Scientist: The target is a lachesin-like protein from the coral Acropora, possibly just one domain of it, and we have a minibinder of 69 residues.

Target sequence: MPFTLYCLLFGILVFFPETDGANLTWNEPPPTQIVQAALNTVDHFSSTQLHEGTNNANLSWQFDLHALRFTSLAIFFGTTIIAGVGSSGFGPQPGFENQYGIDWISNQNFIRLIIFRVTFEQNGTYTCLVTAGQRTGFVSFRFESIVQVDVVDPALNNIIISSDVNVTAPAELTLNCSADGIPKPTITWVRLPVNTVVTMPLNITGEKDTGSYRCTADNGVGKPLTKDVFVDVQCDSSYG

Starting binder: MKIIKKKEITFKLEKGDYALDVTLFLDEDEDGNLYVDDALAFVYPKDSKNIKEDFETLNLKEFIEFINS

Here is the predicted structure of the unmutated complex.
Amino acid sequence: MPFTLYCLLFGILVFFPETDGANLTWNEPPPTQIVQAALNTVDHFSSTQLHEGTNNANLSWQFDLHALRFTSLAIFFGTTIIAGVGSSGFGPQPGFENQYGIDWISNQNFIRLIIFRVTFEQNGTYTCLVTAGQRTGFVSFRFESIVQVDVVDPALNNIIISSDVNVTAPAELTLNCSADGIPKPTITWVRLPVNTVVTMPLNITGEKDTGSYRCTADNGVGKPLTKDVFVDVQCDSSYG
Amino acid sequence: MKIIKKKEITFKLEKGDYALDVTLFLDEDEDGNLYVDDALAFVYPKDSKNIKEDFETLNLKEFIEFINS
């Protein structure tokens, strides 16, 4: 028998028994947080981002049962059961057949949840809950792996640029430009009409710098957005 | 008898104070006869505040025993 560290407390000899062997290992998703709980534990927490409008997005779980025998598996969205695995079959639960699919590979302890269409209604917590028992007993254990799904709209929008500006040469001039999008867009500037790349701040030296400047916001999703601003450069009237 | 097709039937059911989410796994033979091969049923109180803490999973035998009890 393995021995447990023990100590005296109030004159009573206390034994700390070896931890009971109800142990499942989550291999997928990879660990990003570990949450310990009592028996029938939440073993695993992770998060991921899905883009609104995606078709057939996947969440996957893979685990190792070690000495345990598989009994069943349920997938929850929030507090609602959306899919399950039984002794000889699997599938989405009643009312979810048009929203979710599942692929179960029993000899690999691997399940894939297929979200047929990602909308903002699929934003939330997905739990894979495995029920497994001792191979030679009647005790059952439950293990949870939770994925927080954040649904985002990746499309570029809301491009905001500096107003048209008057400036007296010589000057340094910074034009501002921003847009919303996921990933966060990169901003580039060109001088029109020839599309010469420029950087901020502009070094304004004379009337030749008068013209339109174009901001382009691009995050690799769909078409870049552009907006133009006019810079009007005046010379110092004290020269003439 | 040859099994040529597998089907699933899903439905919700109530018994007493419990709700059940049921899937029956069916085999269809070449003559169109359907046979229940297995079931997966999640059973929980109708007024459950947290189904993850309250549910039980039933196979075919357990499901039949539950609805006949």
């Amino acid at each position: 028998m393995p021995f447990t560290l023990y100590c005296l407390l109030f004159g009573i000899l206390v034994f700390f028994p070896e931890t009971d062997g109800a142990n499942l290992t989550w291999n997928e998703p990879p660990p990003t947080q570990i949450v310990q709980a009592a028996l029938n534990t939440v073993d695993h927490f992770s998060s991921t981002q899905l883009h609104e409008g995606t078709n057939n997005a996947n969440l996957s779980w893979q685990f190792d049962l070690h000495a345990l025998r598989f009994t069943s598996l349920a997938i929850f969205f929030g507090t609602t059961i959306i899919a399950g695995v039984g002794s000889s079959g699997f599938g989405p639960q009643p009312g979810f057949e048009n929203q979710y699919g599942i692929d179960w590979i029993s000899n690999q302890n691997f399940i894939r949840l297929i979200i047929f269409r990602v909308t903002f209604e699929q934003n939330g917590t997905y739990t894979c809950l495995v029920t497994a028992g001792q191979r030679t007993g009647f005790v059952s254990f439950r293990f949870e792996s939770i994925v927080q799904v954040d649904v985002v709209d990746p499309a570029l929008n809301n491009i905001i640029i500096s107003s048209d500006v008057n400036v007296t040469a010589p000057a340094e001039l910074t034009l501002n430009c921003s847009a919303d999008g996921i990933p966060k867009p990169t901003i580039t500037w060109v001088r029109l009409p020839v599309n010469t790349v420029v950087t901020m701040p502009l070094n304004i030296t004379g009337e030749k710098d008068t013209g339109s400047y174009r901001c382009t916001a691009d995050n690799g999703v769909g078409k870049p957005l552009t907006k133009d601003v006019f810079v009007d450069v005046q010379c110092d009237s004290s020269y003439g | 008898m040859k099994i040529i097709k597998k089907k699933e039937i899903t439905f919700k059911l109530e018994k007493g104070d419990y709700a059940l989410d049921v899937t029956l796994f069916l085999d269809e033979d070449e003559d169109g006869n359907l046979y229940v091969d297995d079931a997966l049923a999640f059973v929980y109180p109708k007024d459950s505040k947290n189904i993850k803490e309250d549910f039980e999973t039933l196979n075919l035998k357990e499901f039949i025993e539950f609805i006949n009890s």

What is the site like?

Colleague: It is a face of strands and adjoining loops. The target offers hydrophobic side chains at A74, F76, I81 and L129, a glycine-rich stretch from G84 to F90, and P94, with charges at E97, R142 and E144. All the structures and binding outcomes we discuss come from computation, not measurement.

Scientist: True or false: F55L makes the binder weaker.

Colleague: True, it is predicted to be weaker. The binder's loop residue F55 lies against the target's F76, L129 and R142. Leucine keeps F76 and the backbone hydrogen bond to R142, but shifts toward I81 and loses L129. New contacts from the binder's Y44 to I81 and K52 to R142 don't compensate. A broad ring probably spans this patch better. The starting design remains the parent sequence, our best so far.

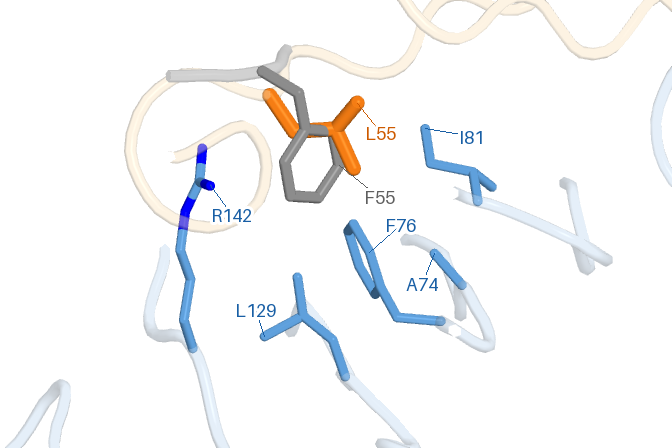
F55L is shown with target A74, F76, I81, L129 and R142; in the close-ups, old side chains are gray, new ones orange and target residues blue. In every panel, a dashed line is a polar contact in that particular model; the description keeps to bonds found in a majority of the models.

Scientist: How does D38S+I51T rank against the parent sequence?

Colleague: Far below it, with no reliable binding pose predicted. On the binder's third strand, D38 hydrogen-bonds to the target's S87 and S88, while loop residue I51 rests on the target's F76 and I81. Serine shortens the reach of the first, and threonine makes the second more polar. Either could be responsible.

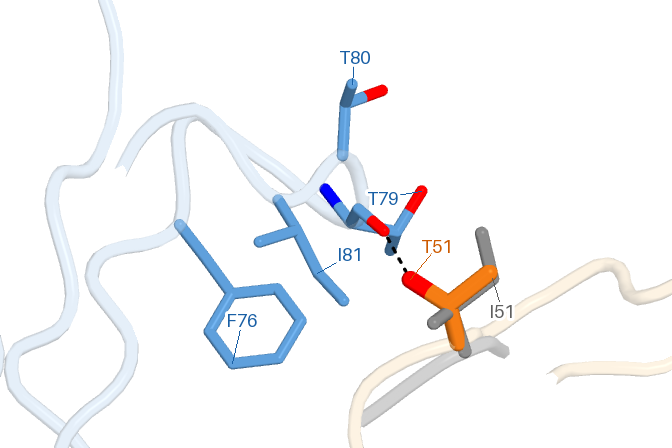
I51T is shown beside target F76, T79, T80 and I81.

Scientist: Would K12L+F55I strengthen the grip?

Colleague: No, the predicted grip is much weaker, and the placement becomes uncertain. The binder's K12, on the first strand, leans on the target's P94. Leucine removes its charge, while isoleucine takes away the ring at 55. That fits the earlier result with F55L, but this trial can't separate the two mutations.

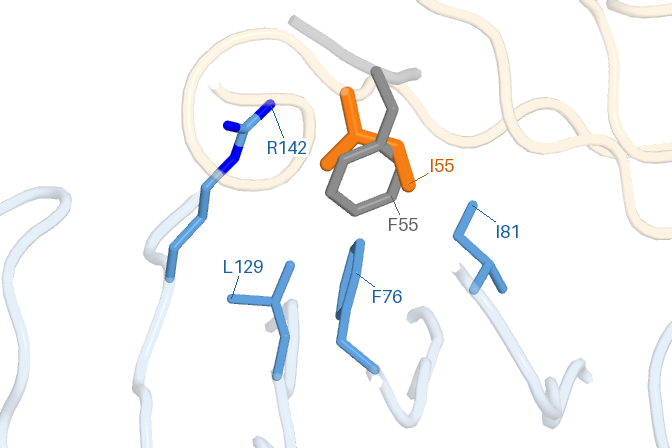
F55I is shown with target F76, I81, L129 and R142.

Scientist: Is F63L harmful or helpful to the complex?

Colleague: Neither, it is predicted to be roughly neutral. Position 63 is in the binder's helix, and neither side chain makes lasting contact with the target. The mutation isn't carried forward.

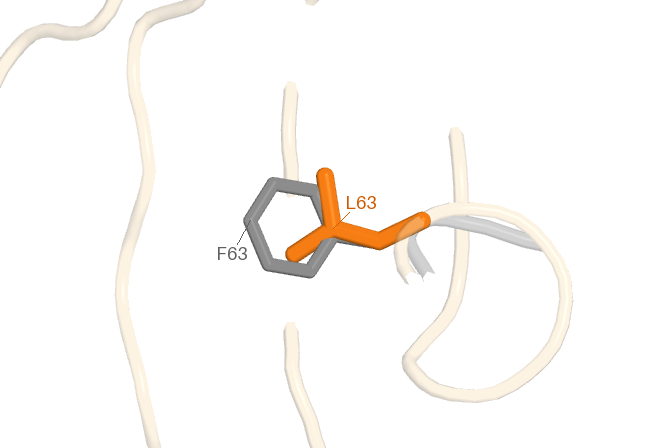
F63L is shown with no target residue near enough to draw.

Scientist: Give a verdict on L40I+F42L: tighter, looser or the same?

Colleague: Much looser in the prediction, with no dependable pose. Both sit on the binder's third strand. L40 covers the target's G84, V85 and G86, and F42 touches A74, I81, G84 and Q93. Glycines leave the backbone exposed for close packing. Both replacements are still hydrophobic, so I infer that shape matters at one or both positions.

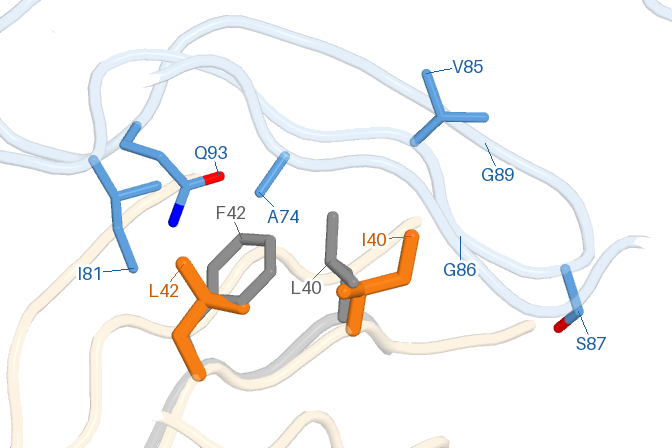
L40I+F42L is laid onto the earlier design's pose, near target A74, I81, V85, G86 and Q93.

Scientist: Is K12H+V22Y+L40P+F55R an improvement on the parent sequence?

Colleague: No, it is predicted to be a large step backward, without a trustworthy pose. The binder's K12 contacts the target's P94, and V22 only grazes it. Proline at 40 removes a backbone hydrogen-bond donor from a strand, and arginine at 55 brings positive charge toward the target's R142. Both are plausible problems, though neither is isolated.

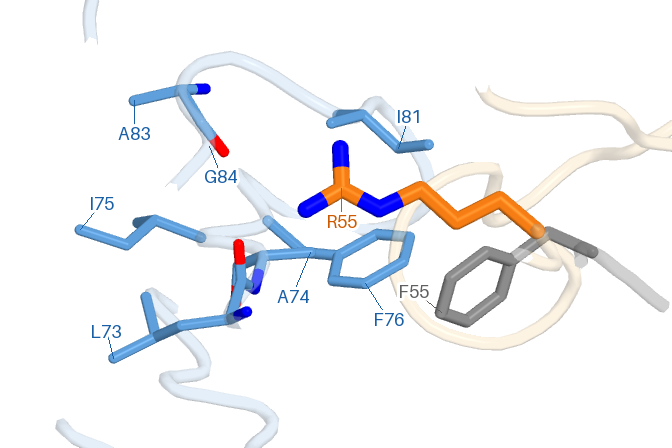
F55R is laid onto the earlier design's pose, near target A74, F76, I81 and G84.

Scientist: True or false: F11Y+F25P weakens binding.

Colleague: True, predicted binding falls sharply and no clear pose remains. The binder's F11 only brushes the target's P94, but F25, on the second strand, lies against the target's G89 and F90. Proline removes that ring and may distort the strand, making it the likelier cause, although F11Y could contribute.

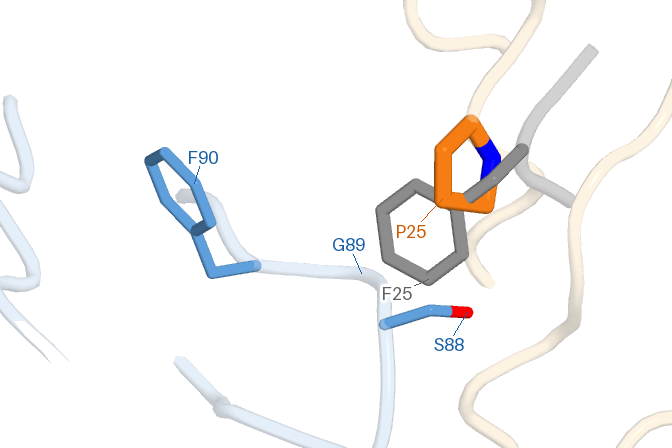
F25P is shown beside target S88, G89 and F90.

Scientist: Where does F25Y+K52L+F55Y+E56I rank?

Colleague: Far below the parent sequence, with the predicted placement unresolved. The binder's K52 touches the target's F76, hydrogen-bonds to T127 and forms a salt bridge with E144. The binder's E56 forms a salt bridge with R142. Leucine and isoleucine can't supply those polar interactions. The rings at 25 and 55 also gain hydroxyls, whose effects can't be read separately here.

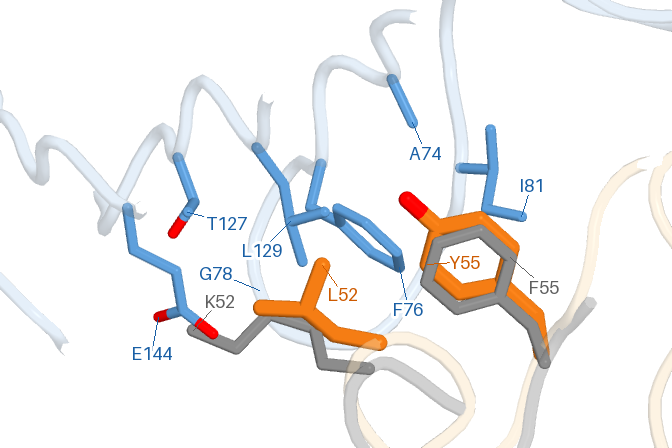
K52L and F55Y are laid onto the earlier design's pose, near target F76, T127, L129 and E144.

Scientist: Would L40H+F42Q+F55W+E56Q strengthen the hold on the target?

Colleague: No, the modelled hold is far weaker, with no convincing pose. Polar side chains replace the binder's L40 and F42 over the target's G84 region, a bulkier ring replaces F55, and glutamine removes the charge that pairs with the target's R142. Burying polar groups without partners is costly, but any of these changes might matter.

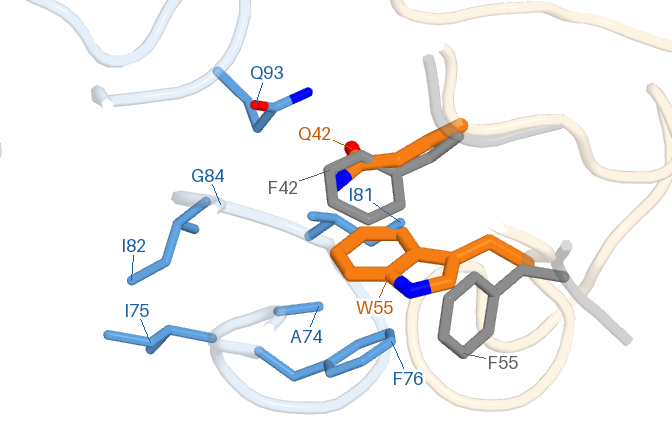
F42Q and F55W are laid onto the earlier design's pose, near target A74, F76, I81, G84 and Q93.

Scientist: Does F11K+F42H harm or help?

Colleague: It is predicted to do severe harm, leaving the pose in doubt. Histidine keeps a ring at 42, but a smaller, more polar one, probably less suited to the target's A74 and I81. The binder's F11 hardly meets the target, though a charge there could disturb the binder's own fold.

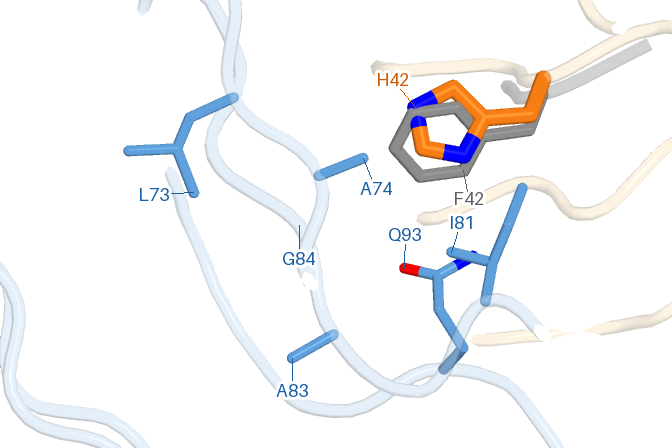
F42H is laid onto the earlier design's pose, near target A74, I81, G84 and Q93.

Scientist: What is the verdict on K12Y?

Colleague: Looser, by the prediction. Lysine lies against the target's P94, whereas tyrosine only skims it, and the binder's T57 also loses its packing against the target's S72. Aromatic rings often stack well on proline, but here the flexible lysine chain seems to fit better.

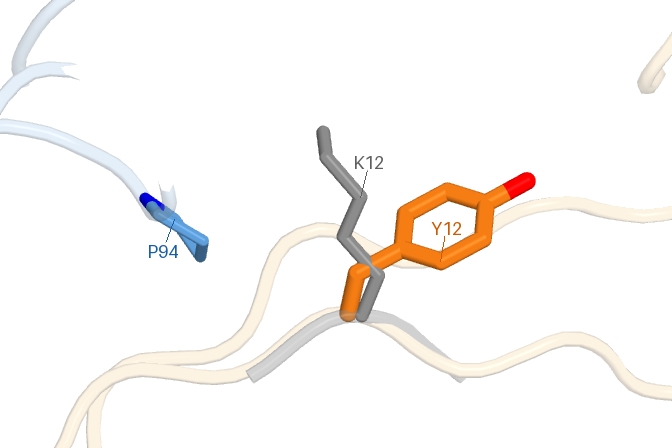
K12Y is shown beside target P94.

Scientist: Does L40I+F42Y improve on the parent sequence?

Colleague: No, it is a large predicted setback, and the binder finds no reliable placement. Isoleucine moves the branch point of the side chain over the target's G84 to G86, and tyrosine adds a hydroxyl to the ring by A74 and I81. L40I appears in both this and the F42L variant, so it could explain both losses, but it is never tested alone.

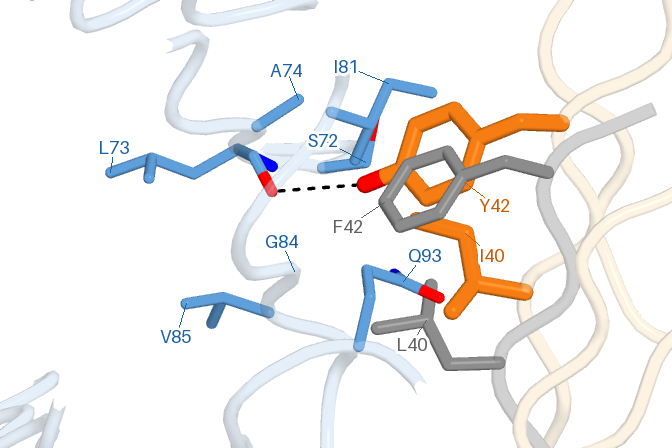
L40I+F42Y is shown with target S72, A74, I81, G84, V85 and Q93.

Scientist: True or false: I4T+D21N makes a weaker binder.

Colleague: False, it is predicted to be stronger, and becomes the parent sequence. Position 4, on the binder's first strand, has no stable target contact before or after. On the second strand, D21 grazes the target's Q93 and P94, and asparagine adds a faint touch on I81. Removing a charge at the interface edge may help, but these light contacts don't explain the gain or show which mutation brings it.

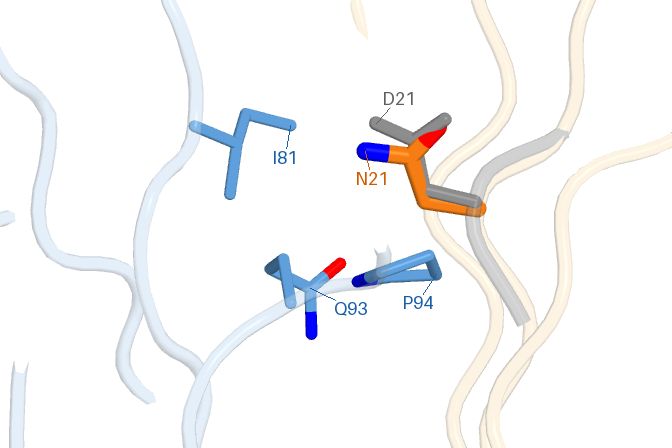
D21N is shown with target I81, Q93 and P94.

Scientist: How does L40F+N50Q rank against that new parent sequence?

Colleague: Far below it, with no credible pose predicted. The binder's loop residue N50 only just reaches the target's T79, whereas L40 fits against G84 to G86. Phenylalanine may be too bulky there, though the longer glutamine at 50 can't be ruled out.

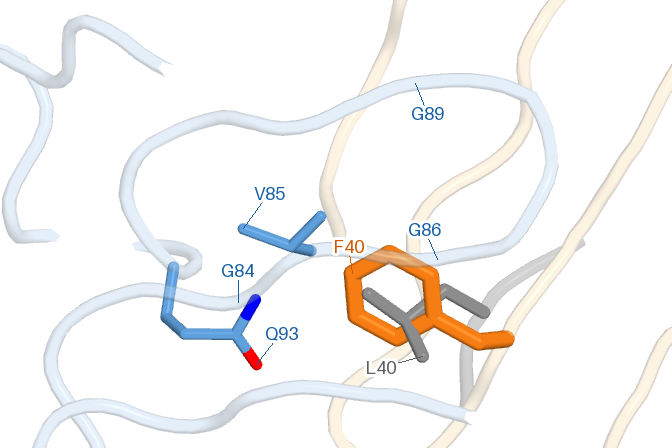
L40F is laid onto the earlier design's pose, near target G84, V85, G86, G89 and Q93.

Scientist: Would T57S strengthen binding?

Colleague: Yes, predicted binding strengthens, and T57S joins the parent sequence. T57, on the binder's fourth strand, hydrogen-bonds to the target's S72 in the starting design, but scarcely touches it after I4T+D21N. Serine restores the bond. Without the methyl group, the hydroxyl probably has more freedom to line up.

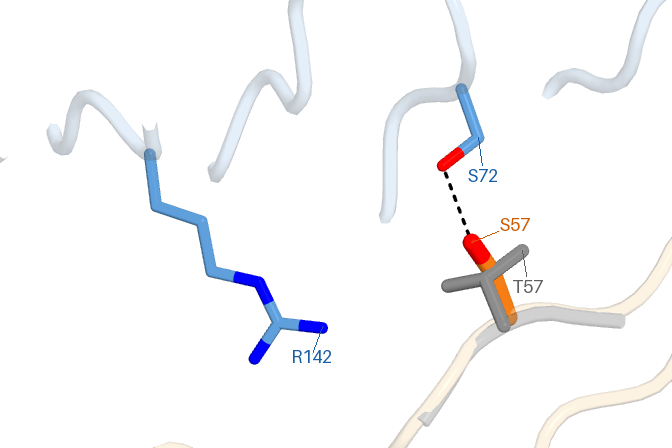
T57S is shown with target S72 and R142.

Scientist: Is E8T+A19L+F55Y+E65D harmful or helpful?

Colleague: Helpful in the prediction, so all four enter the parent sequence. The binder's Y55 keeps the contacts with the target's F76, L129 and R142, including the backbone hydrogen bond, and also reaches A74. E8T gives up a glancing contact with the target's F90, and positions 19 and 65 make no steady contact either way. Tyrosine's wider coverage is a plausible explanation, but it isn't isolated. Its presence here does suggest that the earlier loss with F25Y+K52L+F55Y+E56I involves the other mutations.

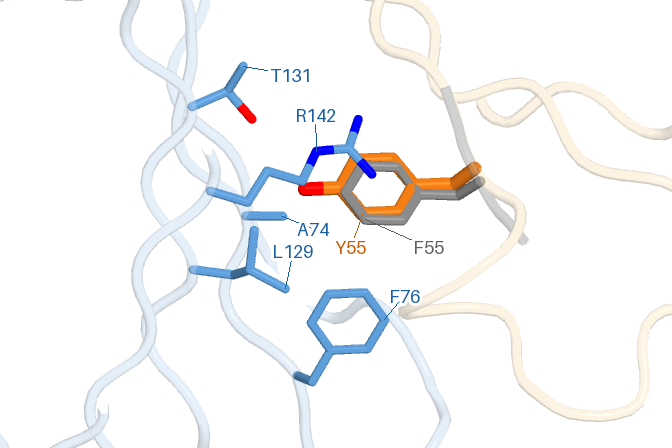
F55Y is shown with target A74, F76, L129, T131 and R142.

Scientist: And T10I+K52Y: tighter, looser or the same?

Colleague: Predicted to be much looser, with no secure pose, so it is dropped. The binder's T10 rests on the target's P94 and hydrogen-bonds to E97, which isoleucine's side chain cannot do. K52 now lies along the target's F76, T127 and L129 and hydrogen-bonds to T127, an arrangement that a rigid ring may not reproduce. Either mutation could account for the loss.

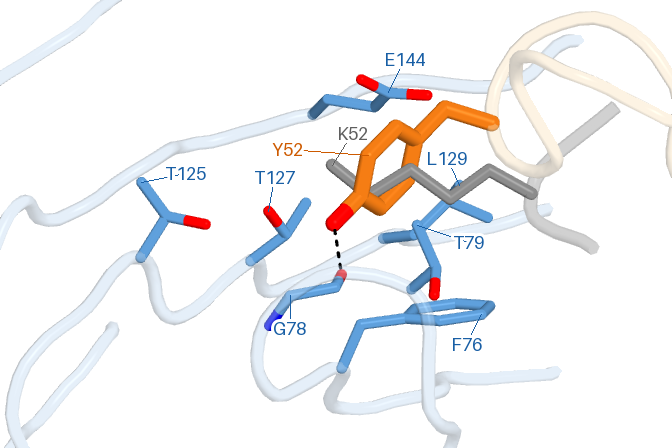
K52Y is shown with target F76, T127, L129 and E144.

Scientist: Which design is best overall?

Colleague: The one carrying I4T+E8T+A19L+D21N+F55Y+T57S+E65D. Its predicted binding is far better than the starting design's, and its interface is modelled with confidence.

Final binder: MKITKKKTITFKLEKGDYLLNVTLFLDEDEDGNLYVDDALAFVYPKDSKNIKEDYESLNLKEFIDFINS

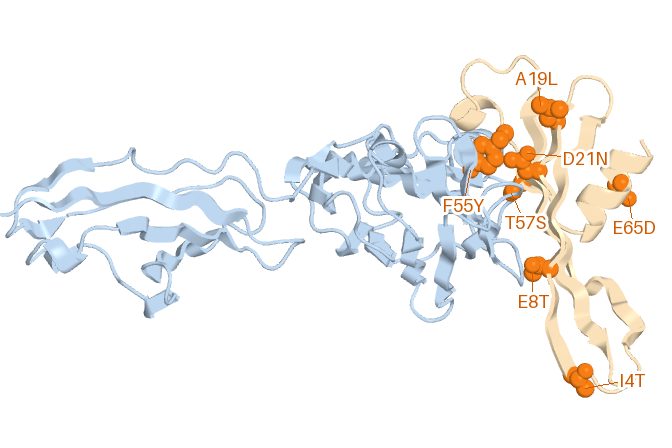
The final complex shows the target in pale blue and the binder in pale orange, with side chains that differ from the start as orange spheres.

Scientist: So what does this target want from a binder?

Colleague: The predictions favor a closely fitted hydrophobic center: the binder's L40 over the target's G84 to G86, F42 by A74 and I81, I51 against F76 and I81, and F25 on G89 and F90. At 55, they favor phenylalanine or tyrosine spanning the target's F76, L129 and R142.

Around that center, they favor polar side chains with partners. The binder's T10 bonds to the target's E97, D38 to S87 and S88, K52 to T127, E56 to R142, and a small serine at 57 to S72. The binder's K12 and N21 rest on the target's P94.

Scientist: And what should a designer avoid?

Colleague: The clearest predicted penalties, from single mutations, are for leucine at 55 and tyrosine at 12. The predictions also disfavor variants that reshape 40 and 42, put proline in the contacting strands or strip away the polar partners. Those mutations come in combination, so they mark positions to treat cautiously without showing that each is indispensable.